# Designing a minibinder for an ACT domain-containing protein

The target is an ACT domain-containing protein.

Target sequence: MPGGGANEERGARGGRRALGEGAECRVTLVAESFVRPHLLADLTEAMALEGAEIVSATVEPPDRQQVRHTYTVQLPDAAQLPALMRAMRDVAGVYDVTRAQRQASGA

Starting binder: MEIPSLELAKKFKSLDDIIERIKKEAGLEKFRTRKATFNIYPDDGNYYLLLRFEKDPDTPGPSVFVLYNLTTDTIVEVKYSPQ

Structure prediction before any mutation:
Amino acid sequence: MPGGGANEERGARGGRRALGEGAECRVTLVAESFVRPHLLADLTEAMALEGAEIVSATVEPPDRQQVRHTYTVQLPDAAQLPALMRAMRDVAGVYDVTRAQRQASGA
Amino acid sequence: MEIPSLELAKKFKSLDDIIERIKKEAGLEKFRTRKATFNIYPDDGNYYLLLRFEKDPDTPGPSVFVLYNLTTDTIVEVKYSPQ
Repeated sequence: MPGGGANEERGARGGRRALGEGAECRVTLVAESFVRPHLLADLTEAMALEGAEIVSATVEPPDRQQVRHTYTVQLPDAAQLPALMRAMRDVAGVYDVTRAQRQASGA
Repeated sequence: MEIPSLELAKKFKSLDDIIERIKKEAGLEKFRTRKATFNIYPDDGNYYLLLRFEKDPDTPGPSVFVLYNLTTDTIVEVKYSPQ
């Protein structure tokens, strides 16, 4: 529409914060867990079901009965972050999920 | 509409088998994979897994990078990064 044609695209993306970064929630999460089979797969599934897209993942070698996974993920809506972290904590073996600070990783 | 991360999760259920197959196909059976550092990224409609394989920590030498296409389940490249 001449009076608002350009805004229709923005309106169509308004639910994603068309105000700039509908995918602005790029977050790095550290999951700490006891060693168990298929941990990476189960965490990845949990994150995917919450709508997160994995941008990168780093899996450190196990040390004593524990492992640390670091995930950088993209969420379409930052409001989903608490549910995402809870879903990760609900994966068997996972005892801690923390958000890495927005230092260099937040750039 | 399919969610690519769910497809990745399905692939990761077989990740140990994928890594062992990669080791066999790339001739890396003698590498002790003490660190499984990997990056997952989309490119050209595919998802790629970049794996770094290293020898023992006290054996300096090249890292072996394997680029694996998770979408096609194929090894794309094996590269050595000399030190």

All structures and binding outcomes here are computed predictions, with no experimental measurements behind them.

## 1. Leu6His

Problem: Is the predicted effect of the binder change Leu6His on affinity positive, negative or null?

Solution: Negative. Leu6, in the binder's first helix, rests against the target's Ala48. With histidine, the complex cannot be modelled reliably. A polar ring is probably a poor partner for alanine's methyl group.

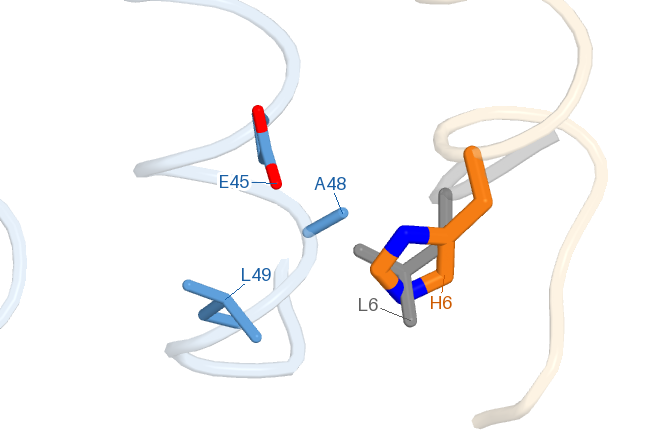
Leu6His near target Glu45, Ala48 and Leu49, with the old side chain gray, the new one orange and target residues blue. Each close-up shows one of several predicted models, with close polar atoms joined by dashes; the text goes by what most predictions agree on, which may be fewer bonds.

## 2. Ala9Asn and Arg34Trp

Problem: Is the variant with Ala9Asn and Arg34Trp predicted to bind more strongly than the working design?

Solution: No, more weakly. Ala9, in the first helix, sits against target Thr44 and Glu45, while loop residue Arg34 grazes target Pro61. The variant has no dependable pose. Asparagine may crowd the meeting helices, but neither change is tested alone.

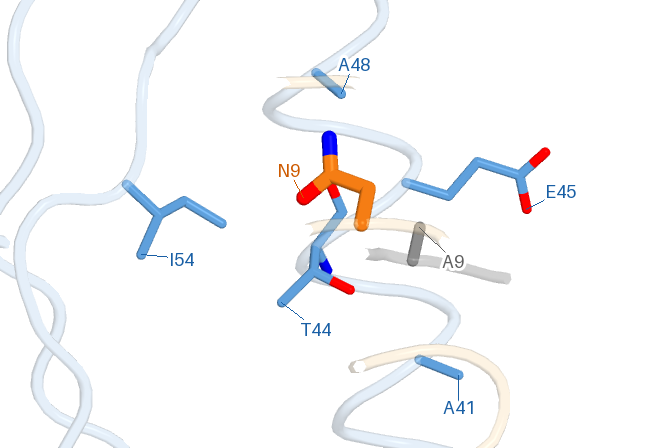
Ala9Asn with target Ala41, Thr44, Glu45, Ala48 and Ile54.

## 3. Ile3Leu

Problem: Could you say whether Ile3Leu is expected to favour binding?

Solution: It is neutral. In this binder loop, both isomers only brush target Ala48, so there seems little to gain or lose.

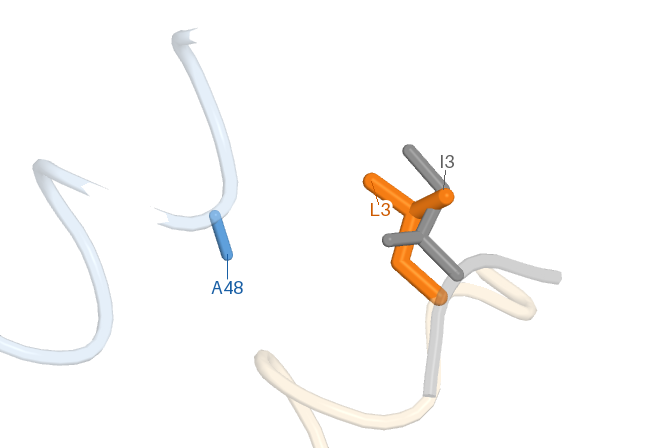
Ile3Leu beside target Ala48.

## 4. Arg34Asn

Problem: Does Arg34Asn strengthen or weaken the modelled complex?

Solution: It does neither. Asparagine grazes target Pro61 just as arginine does, suggesting that this loop position needs neither length nor positive charge.

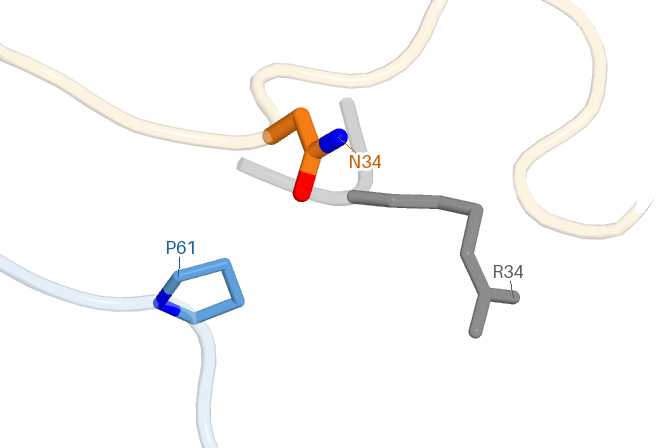
Arg34Asn beside target Pro61.

## 5. Leu8Tyr

Problem: Is the computed effect of Leu8Tyr on affinity positive, negative or null?

Solution: Negative. Leu8, in the first helix, lies against target Thr44, and tyrosine leaves the binder's placement uncertain. The larger, rigid ring may not fit where leucine does.

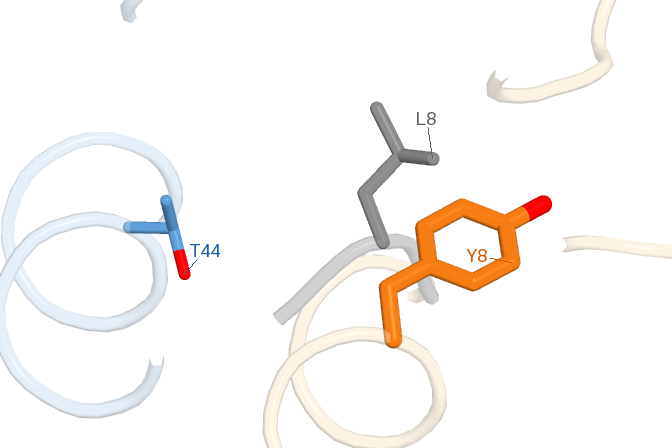
Leu8Tyr beside target Thr44.

## 6. Lys13Tyr

Problem: Is the Lys13Tyr variant a stronger predicted binder than the working design?

Solution: Yes, stronger. Lys13, in the first helix, forms a salt bridge with target Glu45. Tyrosine instead lies against target His38 and Ala41 and hydrogen-bonds to Asp42. A ring that covers surface and carries a hydroxyl apparently outweighs the lost charge pair. Tyr13 joins the working design.

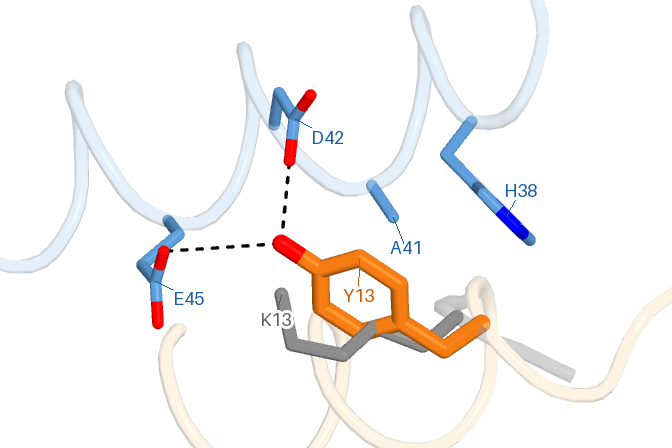
Lys13Tyr with target His38, Ala41, Asp42 and Glu45.

## 7. Leu6Ile and Tyr41Gln

Problem: Would you expect Leu6Ile with Tyr41Gln to be favourable in the model?

Solution: The pair is unfavourable. Ile6 keeps target Ala48 and also meets Leu49, while Gln41, in the binder's first strand, loses tyrosine's light touch on target Val55.

The binder also shifts. Its Phe38 switches backbone hydrogen bonding from target Val59 to Ala57, and its Ala36 takes over Val59. Binder Asn39 and Ile40 lose their hydrogen bonds to target Thr58 and Ala57. This slipped strand pairing may explain the loss, though the variant cannot separate the two changes.

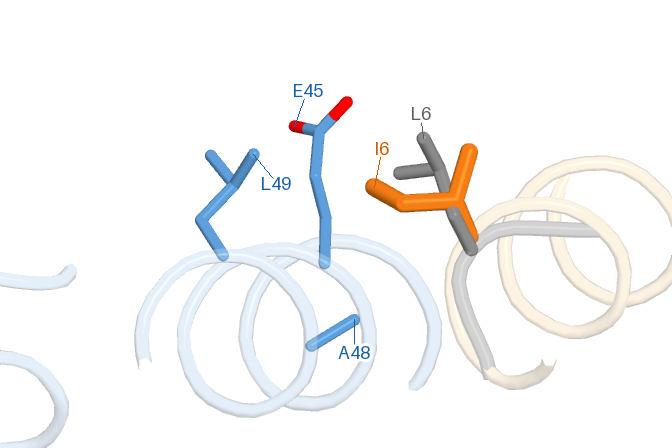
Leu6Ile with target Glu45, Ala48 and Leu49.

## 8. Leu15Pro

Problem: Does Leu15Pro strengthen or weaken the predicted complex?

Solution: It weakens it greatly. Leu15 only skims target Leu40, yet with proline no reliable pose emerges. Proline lacks a backbone amide hydrogen and probably disrupts the first helix, which carries much of the interface.

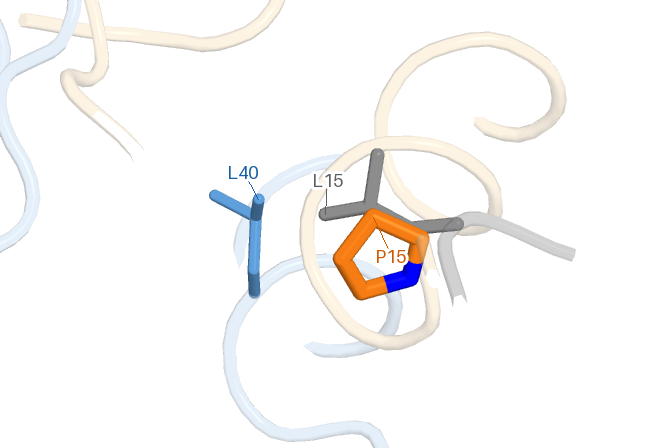
Leu15Pro near target Leu40, with the variant laid onto the earlier design's pose.

## 9. Asn39Val

Problem: Is the modelled effect of Asn39Val on affinity positive, negative or null?

Solution: Null. Asn39, in the first strand, hydrogen-bonds to target Thr58, whereas valine merely brushes Ala57. Either that bond is worth little, or valine's liking for strands may offset its loss.

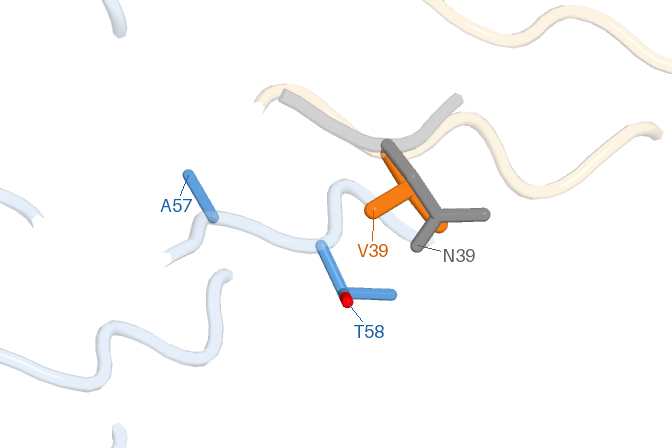
Asn39Val with target Ala57 and Thr58.

## 10. Thr37Asn

Problem: Is the Thr37Asn variant predicted to bind more strongly than the working design?

Solution: No, about equally. Thr37, in the first strand, lightly touches target Thr58 through Pro61, and asparagine reaches only Thr58 and Val59. Binder Phe38 and Ile40 also lose their backbone hydrogen bonds to the target. The contacts do not explain why this costs so little.

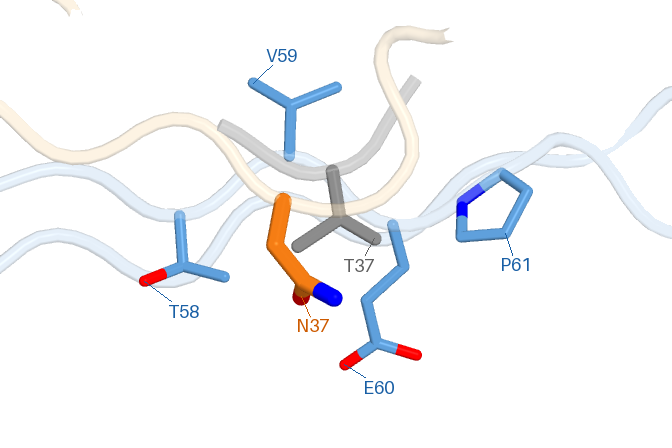
Thr37Asn with target Thr58, Val59, Glu60 and Pro61.

## 11. Phe38Leu

Problem: Could you say whether Phe38Leu is favourable for predicted binding?

Solution: Yes, highly favourable. Phe38, in the first strand, contacts target Leu40 and Val59 and forms a backbone hydrogen bond with Val59. Leucine keeps both Val59 interactions but gives up Leu40. The contacts alone do not explain the gain; perhaps a smaller hydrophobic side chain lets the strands settle together. Leu38 is carried forward.

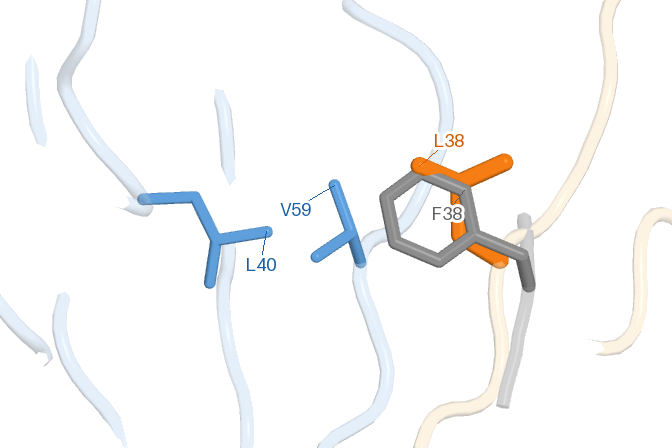
Phe38Leu with target Leu40 and Val59.

## 12. Ser5Thr

Problem: Does Ser5Thr strengthen or weaken the computed complex?

Solution: It does neither. Ser5, in the first helix, contacts target Ala48. Threonine keeps this, adds Ile54 and hydrogen-bonds to the backbone of Ala52, but binder Leu6 loses a contact with target Leu49. These effects may cancel, and Ser5 stays.

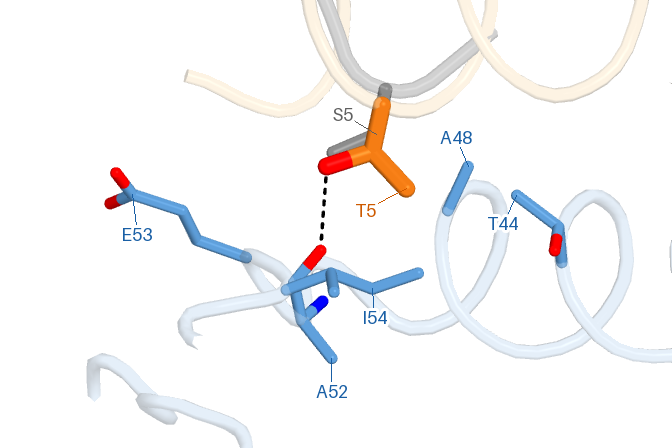
Ser5Thr with target Thr44, Ala48, Ala52, Glu53 and Ile54.

## 13. Thr33Pro

Problem: Is the predicted effect of Thr33Pro on affinity positive, negative or null?

Solution: Strongly negative. Neither residue makes lasting contact with the target, so contacts offer no explanation. Proline may distort the loop leading into the binder's first strand.

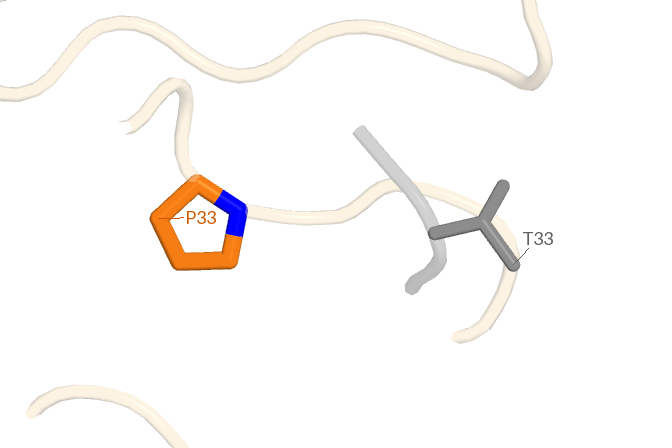
Thr33Pro, with the old binder laid onto the new pose and no target residue close enough to draw.

## 14. Ser5Thr and Tyr47Trp

Problem: Is the variant with Ser5Thr and Tyr47Trp a stronger modelled binder than the working design?

Solution: No, equivalent. Thr5 keeps target Ala48, adds Thr44 and Ile54, and hydrogen-bonds to the Ile54 backbone. In the binder's second strand, Tyr47's hydrogen bond to that backbone gives way to tryptophan leaning on Ile54. Binder Leu6, Leu8 and Pro42 lose target Leu49, Thr44 and Val55, respectively. Gains and losses seem to balance.

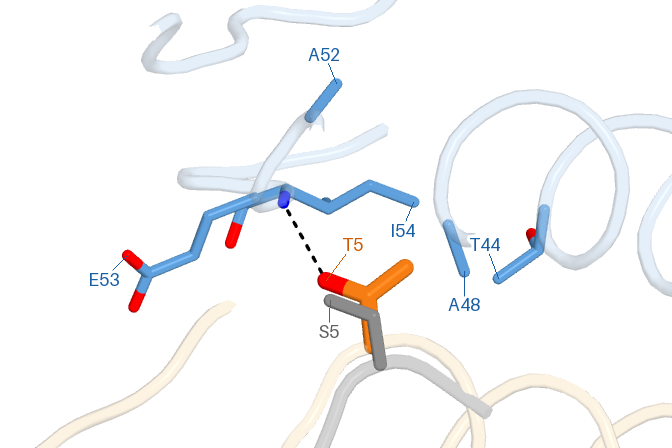
Ser5Thr in the paired variant, with target Thr44, Ala48, Ala52, Glu53 and Ile54.

## 15. Tyr13Leu and Lys35Pro

Problem: Would you say Tyr13Leu with Lys35Pro favours predicted binding?

Solution: No, it is very unfavourable. Leu13 still meets target His38 and Ala41 but lacks the hydroxyl for the hydrogen bonds Tyr13 makes to Asp42 and Glu45 in the working design. In the loop, Pro35 loses lysine's contact with target Pro61. Either change, or both, could be responsible.

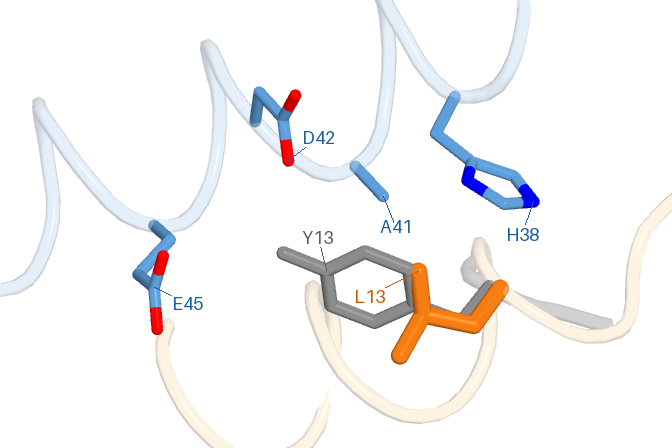
Tyr13Leu with target His38, Ala41, Asp42 and Glu45.

## 16. Tyr41Arg

Problem: Does Tyr41Arg strengthen or weaken the modelled complex?

Solution: It weakens it greatly. Tyr41 skims target Val55 and Ser56, while arginine makes no lasting contact. The strand slips as in variant 7: binder Ala36 and Leu38 pair with target Val59 and Ala57, and Asn39 and Ile40 lose their hydrogen bonds. Since both replacements at position 41 accompany this slip, tyrosine probably helps hold the strand in register.

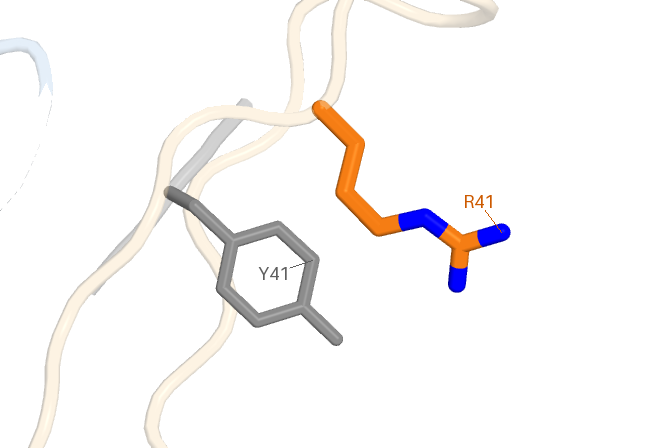
Tyr41Arg, with the old binder laid onto the new pose and no target residue close enough to draw.

## 17. Ser5Thr and Phe12Leu

Problem: Is the computed effect of Ser5Thr with Phe12Leu on affinity positive, negative or null?

Solution: Positive. Thr5 again adds target Ile54 and a hydrogen bond to the Ala52 backbone. Leu12, in the first helix, keeps phenylalanine's contacts with target Leu40, Ala41 and Thr44. Binder Tyr13 now also presses against target Asp42, while binder Leu6 and Ile40 lose side-chain contacts with target Leu49 and Ala57.

Ser5Thr alone is neutral, so the gain probably comes from the smaller leucine fitting better, by itself or together with Thr5. Both changes are kept.

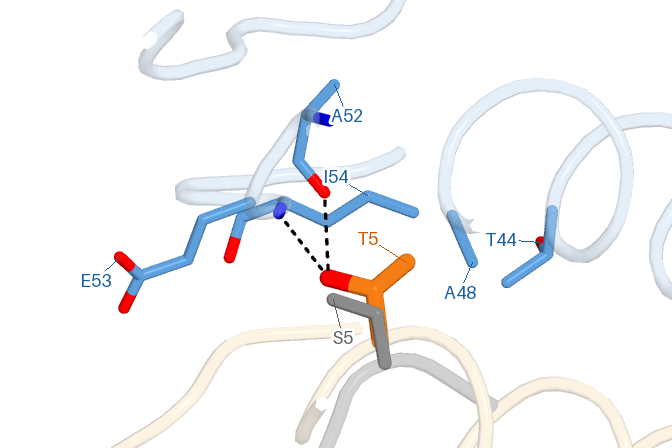
Ser5Thr in this variant, with target Thr44, Ala48, Ala52, Glu53 and Ile54.

## What this target wants

The best design carries Ser5Thr, Phe12Leu, Lys13Tyr and Phe38Leu. It has a confidently modelled interface and is predicted to bind far better than the starting design.

Final binder: MEIPTLELAKKLYSLDDIIERIKKEAGLEKFRTRKATLNIYPDDGNYYLLLRFEKDPDTPGPSVFVLYNLTTDTIVEVKYSPQ

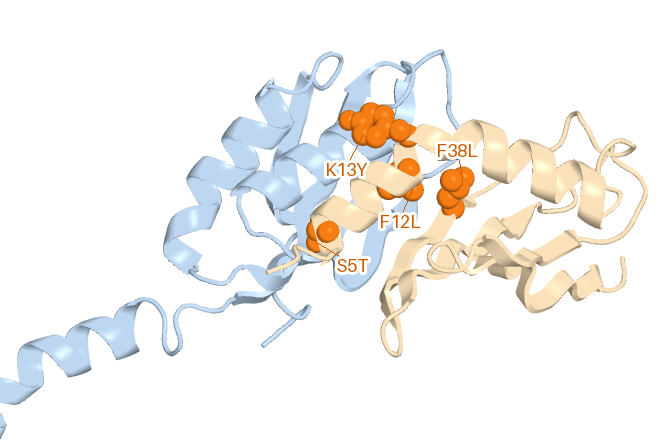
The final complex, with the target pale blue, the binder pale orange and side chains that differ from the start as orange spheres.

The predictions favour a binder helix laid along the target's helix from Leu40 to Ala48. They prefer leucine at binder positions 6, 8 and 12, with a small residue such as serine or threonine at 5 and, less certainly, alanine at 9. Position 13 does best with tyrosine, whose ring covers target His38 and Ala41 while its hydroxyl reaches Asp42 and Glu45.

They also favour a strand paired with the target's, the backbones of binder residues 38 and 40 bonding to target Val59 and Ala57. Leucine suits position 38 much better than phenylalanine, and Tyr41 appears to maintain the alignment. Positions 3, 34, 37 and 39 each tolerate a substitution.

The predictions discourage histidine at binder position 6, tyrosine at 8, long polar side chains at 41, and proline at 15, 33 and possibly 35. Overall, they reward good fit and an undisturbed backbone more than sheer bulk.